# Recognition of a SnoaL-like protein by a helical minibinder

The target is a SnoaL-like domain-containing protein from Microbacteriaceae, possibly a single domain of the full protein. Its binding site spans exposed strands, helical patches and a loop near the C-terminus, and its partner is a 63-residue minibinder. All structures and binding effects described here are computed, not measured.

Target sequence: MTNSNTEPSDVQLLLDQTAITQLVYRIARAMDARDWALLSDCFTPDAVGDFANGDADGLDAILTQYRNFLNPLEVTQHLVSNVEPAVSGDTATAHTTFQAQHLRTTDGTGQYLLGGNYDDELIKTTAGWKIQKRRVRGLWSAGDATVFARPLTRPSASN

Starting binder: MSEEERDRRVFRRMREQYEEYLREFLKENGIDDIDEEELYSAAQFLGFKDLDEFKKFLKKLKK

Structure prediction before any mutation:
Amino acid sequence: MTNSNTEPSDVQLLLDQTAITQLVYRIARAMDARDWALLSDCFTPDAVGDFANGDADGLDAILTQYRNFLNPLEVTQHLVSNVEPAVSGDTATAHTTFQAQHLRTTDGTGQYLLGGNYDDELIKTTAGWKIQKRRVRGLWSAGDATVFARPLTRPSASN
Amino acid sequence: MSEEERDRRVFRRMREQYEEYLREFLKENGIDDIDEEELYSAAQFLGFKDLDEFKKFLKKLKK
């Protein structure tokens, strides 16, 4: 048998897997809180997003993608689960199942529920694990995408 | 059905539902009435590669 006690490499693997799982949870919380600073901290500056509506090259493009999807909505709730990290030194992948509820208002009618998967590529930096690439793939949806509608004729304010 | 095809189907359904909103808007408004920043955001949201392509699409919806 191998060593029965904790090896330094076994402890580090568990720490890395735990940190990656926590990062996936943190991204979901940041999205739902519209905490753009927290969300930005989860990605490398050169990260890429592979989204259904097109690729996002770099952190600014990723943030623009999330703002465009989330800002019209009063409430979103991203539930993430079944996180499967695979660590190889200072790089990793993670496969995650998500379901995201999108509500225009908390009291209104109309919802859009999206179920799908994230396939993340990660790198361990001096500041911890960060997403280097996120691929989002929808599996199913229910409800009405007009919850994403936004005012198209707003006066020249840039708010 | 492959993962890619399923994702495209989900996105297409979302886009089709959003198009009904755009049709209603265009009944009372012109394309030129759309704020330029919002036009950009809508084009990106719906997966158009540039504004000219999106404007052509809006002209088709208006008819």

The binder's first helix runs from the target strand around Arg137, past Ala145, to the loop at Leu152. Its second helix faces target Asn68, Phe69 and Arg150. All binder residues discussed are numbered below 50, and all target residues above it. Each mutant is made from, and compared with, the best design so far.

## The Arg137 strand and its surroundings

Given p.Glu4Phe and p.Arg13Glu, the model would expect diminished binding. Binder Glu4 forms salt bridges with target Arg135 and Arg137, whereas phenylalanine only grazes Arg137. Glu13 lacks the hydrogen bond that Arg13 makes to the Ser141 backbone. Either loss may contribute.

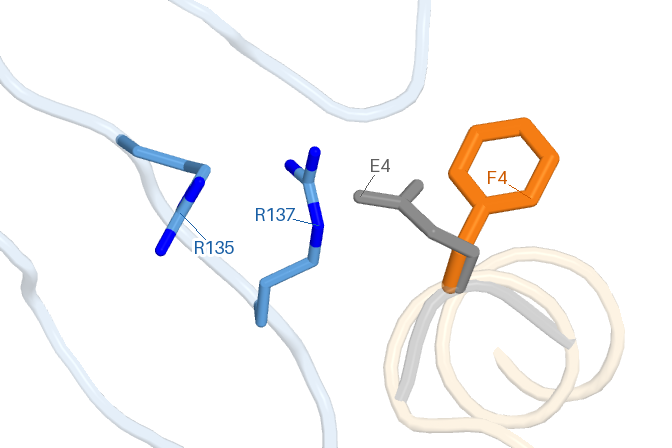
The p.Glu4Phe change, with the old side chain gray, the new one orange, and target Arg135 and Arg137 blue. The close-ups each come from a single predicted structure, whose polar contacts are dashed; only those that persist from model to model count as bonds in the text.

For binding to the target, p.Asp7Ser with p.Ser41Asp is predicted to be detrimental. The local contacts do not explain this: Ser7 still bonds to the Gly138 backbone, and Asp41 gains a salt bridge with Arg150. The cost may lie elsewhere, since binder Glu3, Gln17 and Asp35 each lose a polar interaction.

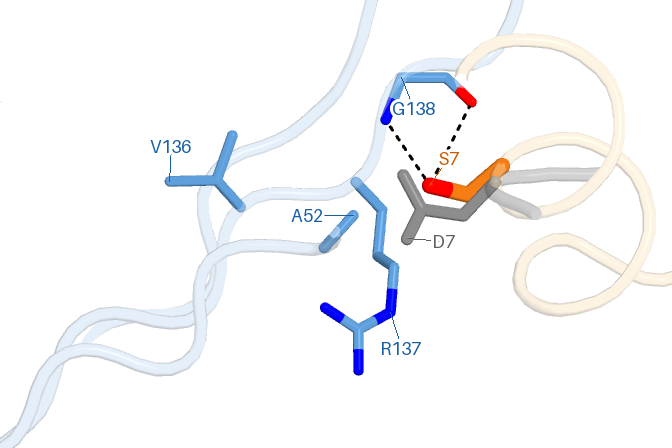
The p.Asp7Ser change beside target Arg137 and Gly138.

The sequence containing p.Glu3Met and p.Asp7Arg is expected to bind more loosely. Met3 rests on target Leu139 but gives up a salt bridge with Arg135. Arg7 loses the hydrogen bond to Gly138 and brings positive charge near Arg135, plausibly a poor match for this basic strand.

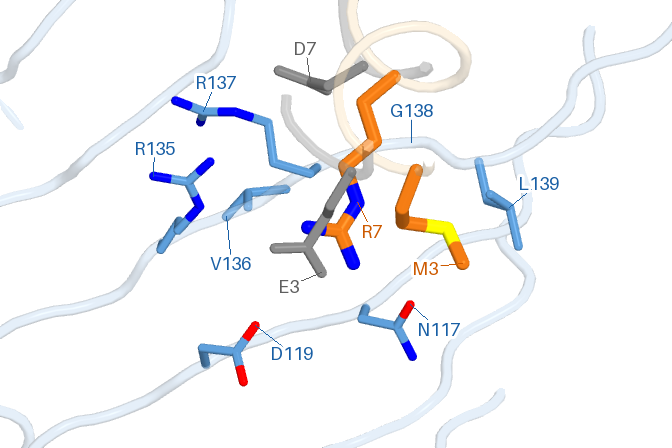
The p.Asp7Arg and p.Glu3Met changes along target Arg135 to Leu139.

## The Ala145 patch and the C-terminal loop

Per the model, p.Gln17Leu with p.Glu38Ile probably lowers affinity. Leu17 still lies against target Ala145, but its side chain cannot reproduce glutamine's hydrogen bonds to the Gly143 and Ala145 backbone. Ile38 stays against Arg150 and Leu152 while forfeiting salt bridges with Arg150 and Arg154. Nonpolar contact seems insufficient compensation at one or both positions.

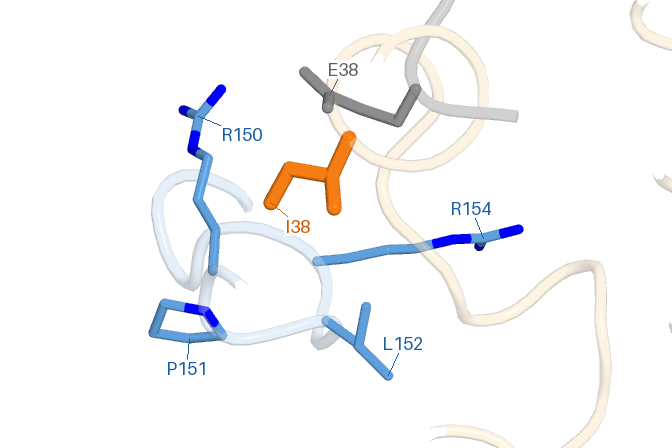
The p.Glu38Ile change beside target Arg150, Leu152 and Arg154.

The pair p.Arg6Ser and p.Ser41Arg is likely an improvement in predicted binding. Position 6 touches target Leu139 with either side chain. Ser41 hardly reaches the target, whereas Arg41 lies against Asn68 and Arg150 and hydrogen-bonds to the backbones of Asn68 and Phe148. That reach may outweigh the like charge of Arg150, although neither change is tested alone. Both are carried forward.

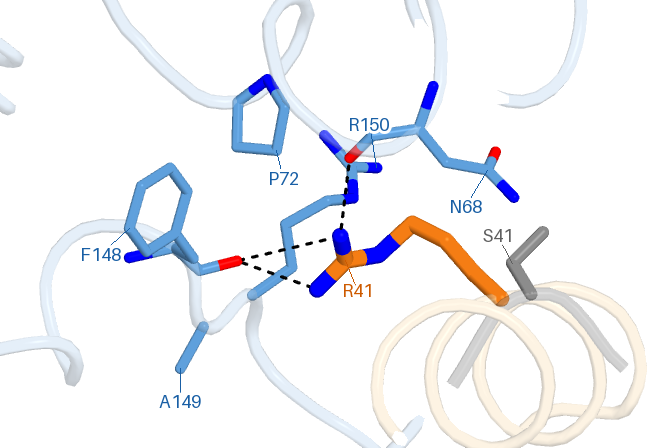
The p.Ser41Arg change among target Asn68, Phe148 and Arg150.

Given p.Phe25Leu and p.Asp35Ser, the model would expect weaker binding. Leu25 keeps contact with target Leu152 but not Thr153, and position 35 loses its main-chain hydrogen bond to Leu152. Binder Tyr21 also parts from Leu152, and Arg41 loses its bond to Asn68, so the penalty may be cumulative.

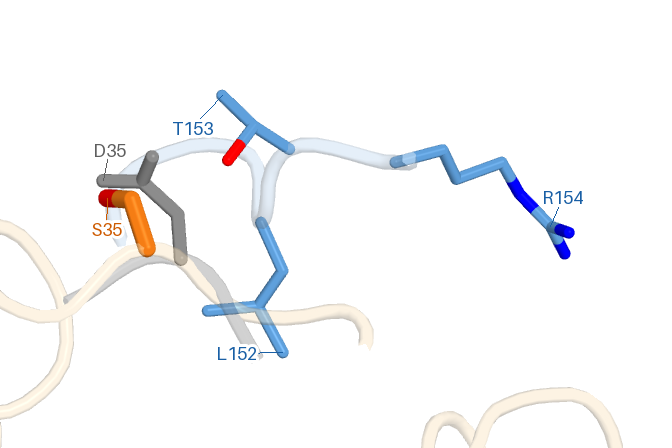
The p.Asp35Ser change beside target Leu152, Thr153 and Arg154.

For binding to the target, p.Tyr18Trp with p.Phe45Val is computed to be beneficial. Tyr18 contacts target Phe148 and Ala149; the larger indole also covers Ala145 and Thr146 and hydrogen-bonds to the Ala145 backbone. Val45 retains Phe69 and exchanges Phe148 for Asn68, while binder Met14 now meets Phe148. The larger and smaller side chains may complement each other around this ring. Both changes join the best design so far.

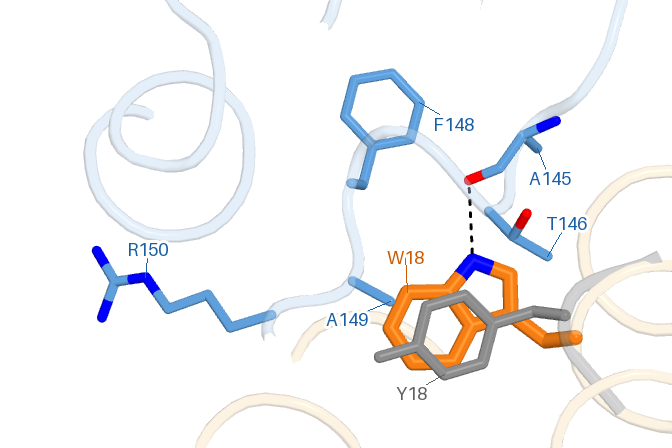
The p.Tyr18Trp change against target Ala145, Thr146, Phe148 and Ala149.

The sequence containing p.Phe25Tyr and p.Asp33Pro is predicted to bind far more loosely. Tyr25 replaces packing against target Leu152 and Thr153 with hydrogen bonds to their backbone. Position 33 remains peripheral, but binder Met14, Trp18 and Asp35 each lose a contact. The hydroxyl may displace the ring, or proline may distort the binder's loop.

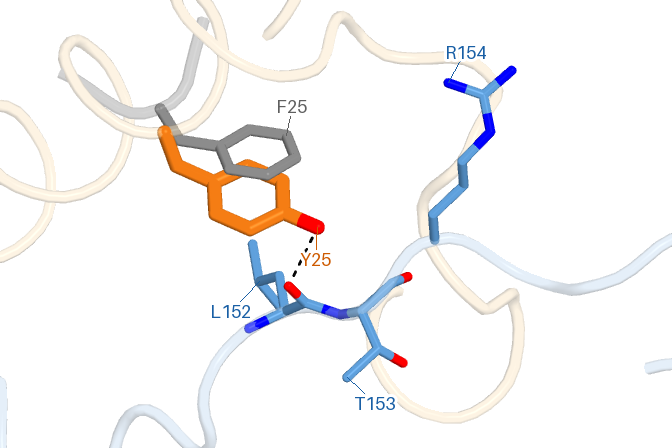
The p.Phe25Tyr change beside target Leu152 and Thr153.

## The backbone at Gly138 and Leu152

Per the model, p.Asp7Lys with p.Gln17Ala probably reduces affinity. Lys7 still touches target Arg137 but no longer bonds to Gly138, and Ala17 cannot replace glutamine's bonds to Gly143 and Ala145. The first helix thus loses separate attachments to the target backbone, a plausible cause of the decline.

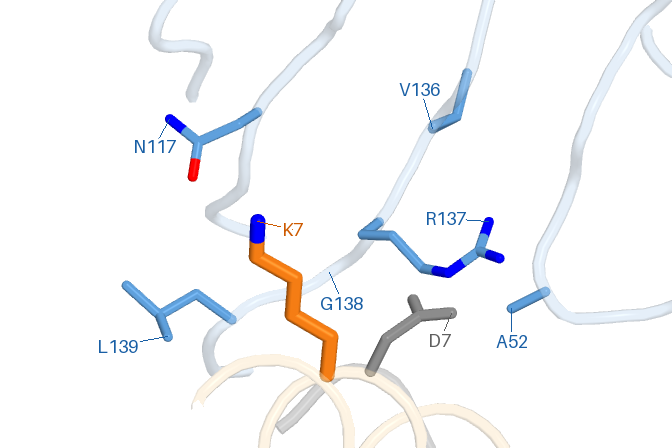
The p.Asp7Lys change beside target Arg137, Gly138 and Leu139.

The pair p.Asp7His and p.Tyr21Arg is likely a setback for modelled binding. His7 preserves the Gly138 hydrogen bonds and adds contact with Ala52. Arg21, like tyrosine, lies along Thr146, Ala149 and Leu152 and bonds to the Arg150 backbone. These contacts leave the outcome unexplained.

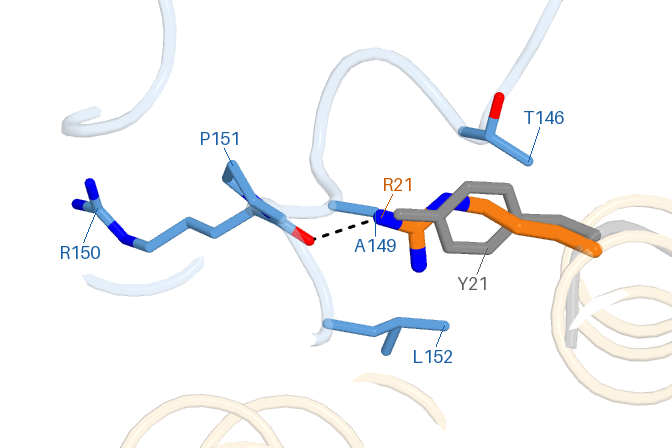
The p.Tyr21Arg change among target Thr146, Ala149, Arg150 and Leu152.

Given p.Asp7Asn and p.Phe25Leu, the model would expect essentially unaltered binding. Asn7 matches aspartate's contacts with target Arg137 and Gly138, suggesting that shape and hydrogen bonding matter more here than negative charge. Leu25 again keeps Leu152 and loses Thr153. Neither change is retained.

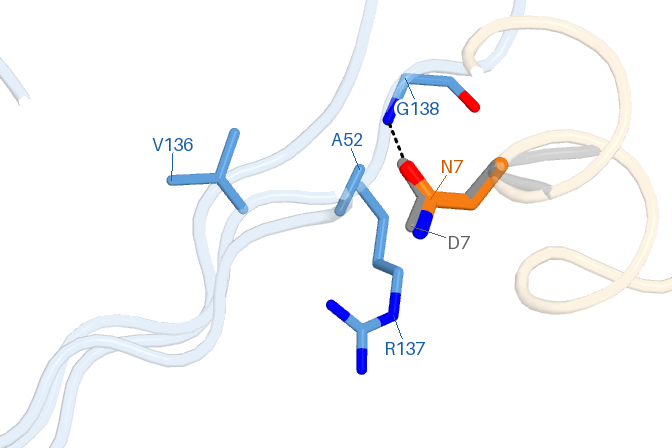
The p.Asp7Asn change beside target Ala52, Arg137 and Gly138.

For binding to the target, p.Phe25Trp with p.Asp35Lys is predicted to be roughly neutral. Trp25 holds target Leu152 but not Thr153, while Lys35 gives up both the main-chain bond to Leu152 and a salt bridge with Arg154. Those interactions appear dispensable in this combination, and the best design so far stands.

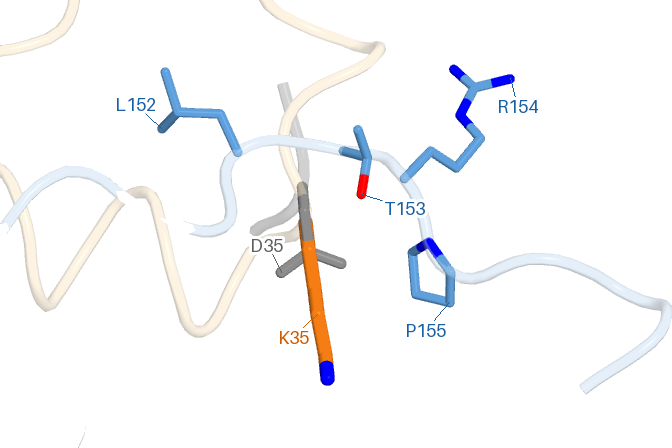
The p.Asp35Lys change beside target Leu152 to Pro155.

## The Gly143 turn and the adjoining strand

The sequence containing p.Gln17Arg and p.Gly47Glu is expected to bind much more loosely. Arg17 trades hydrogen bonds to the Gly143 and Ala145 backbone for a salt bridge with Asp144. Where Gly47 scarcely meets the target, glutamate bonds to the backbone of Asn53 and Gly54, but binder Gln44 loses its own bond to Asn53. The lost bonds, or the loss of glycine's flexibility, may outweigh these additions.

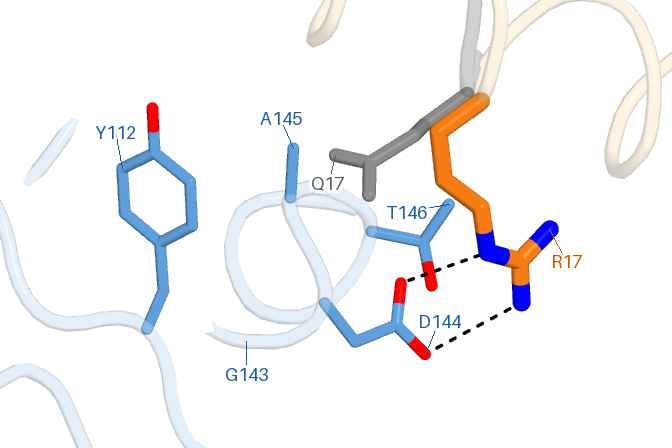
The p.Gln17Arg change beside target Gly143 to Thr146.

Per the model, p.Glu4Leu with p.Arg13Lys probably leaves affinity about the same. Leu4 loses the salt bridge with target Arg137, but binder Asp7 forms one instead. Lys13 bonds to the backbone of Ser141, a residue that Arg13 only brushes in this design. Gains and losses may cancel, and the mutant is not kept.

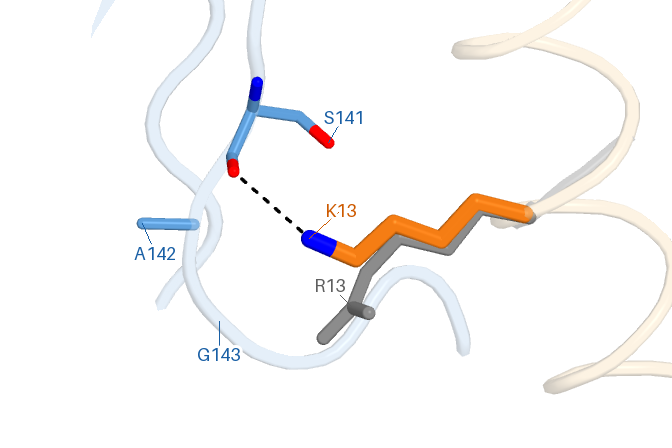
The p.Arg13Lys change beside target Ser141, Ala142 and Gly143.

The pair p.Arg13Asn and p.Gln17Phe is likely a large setback for predicted binding. Asn13 loses an already marginal contact with target Ser141. Phe17 lies against Asp144 and Ala145 without glutamine's hydrogen bonds, and binder Arg41 loses its bond to Phe148. Covering polar backbone with a ring that cannot satisfy it may be costly.

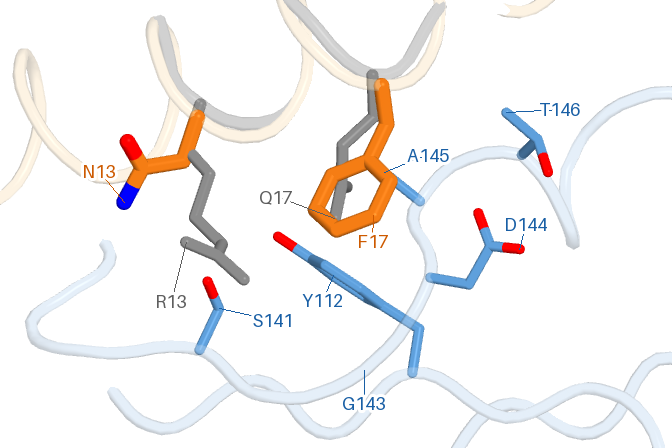
The p.Gln17Phe and p.Arg13Asn changes near target Ser141, Gly143, Asp144 and Ala145.

Given p.Ser6Asn and p.Arg13Ala, the model would expect little difference in binding. Asn6 touches target Leu139 as serine does, and Ala13 gives up only a glancing contact with Ser141. Both positions appear tolerant of these changes, and neither change is adopted.

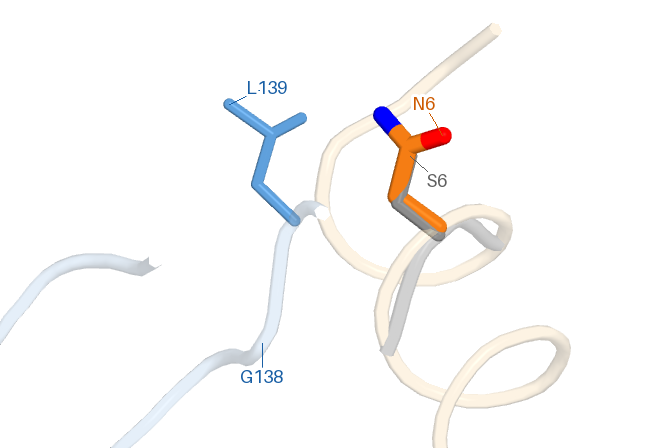
The p.Ser6Asn change beside target Gly138 and Leu139.

## The whole interface

The best design overall carries p.Arg6Ser, p.Tyr18Trp, p.Ser41Arg and p.Phe45Val. It is predicted to bind far better than the starting binder, and its interface is modelled with confidence.

Final binder: MSEEESDRRVFRRMREQWEEYLREFLKENGIDDIDEEELYRAAQVLGFKDLDEFKKFLKKLKK

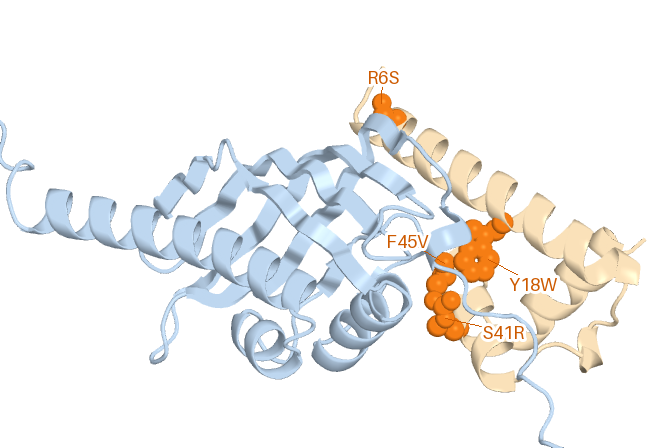
The final complex, with the target pale blue, the binder pale orange, and side chains that differ from the start as orange spheres.

The predictions favor a binder that hydrogen-bonds to the target's exposed backbone while covering the nonpolar surface beside it. The polar anchors are aspartate or asparagine at binder position 7 for Gly138, glutamine at 17 for Gly143 and Ala145, and arginine at 41, introduced together with Ser6, for Asn68 and Phe148. Tryptophan at 18 paired with valine at 45 suits the surface around target Phe148 and Phe69. Binder Tyr21 and a nonpolar residue at 25 cover Leu152. Val10, Phe11 and Met14 supply further packing, though they are never varied, while positions 4, 6 and 13 appear more permissive.

The predictions disfavor arginine or lysine at 7, every tested replacement of Gln17, and Tyr25 combined with Pro33. Because all changes come in pairs, these preferences remain inferences. In general, the models favor preserving the central bonds to the target backbone over exchanging them for a new salt bridge or more hydrophobic bulk.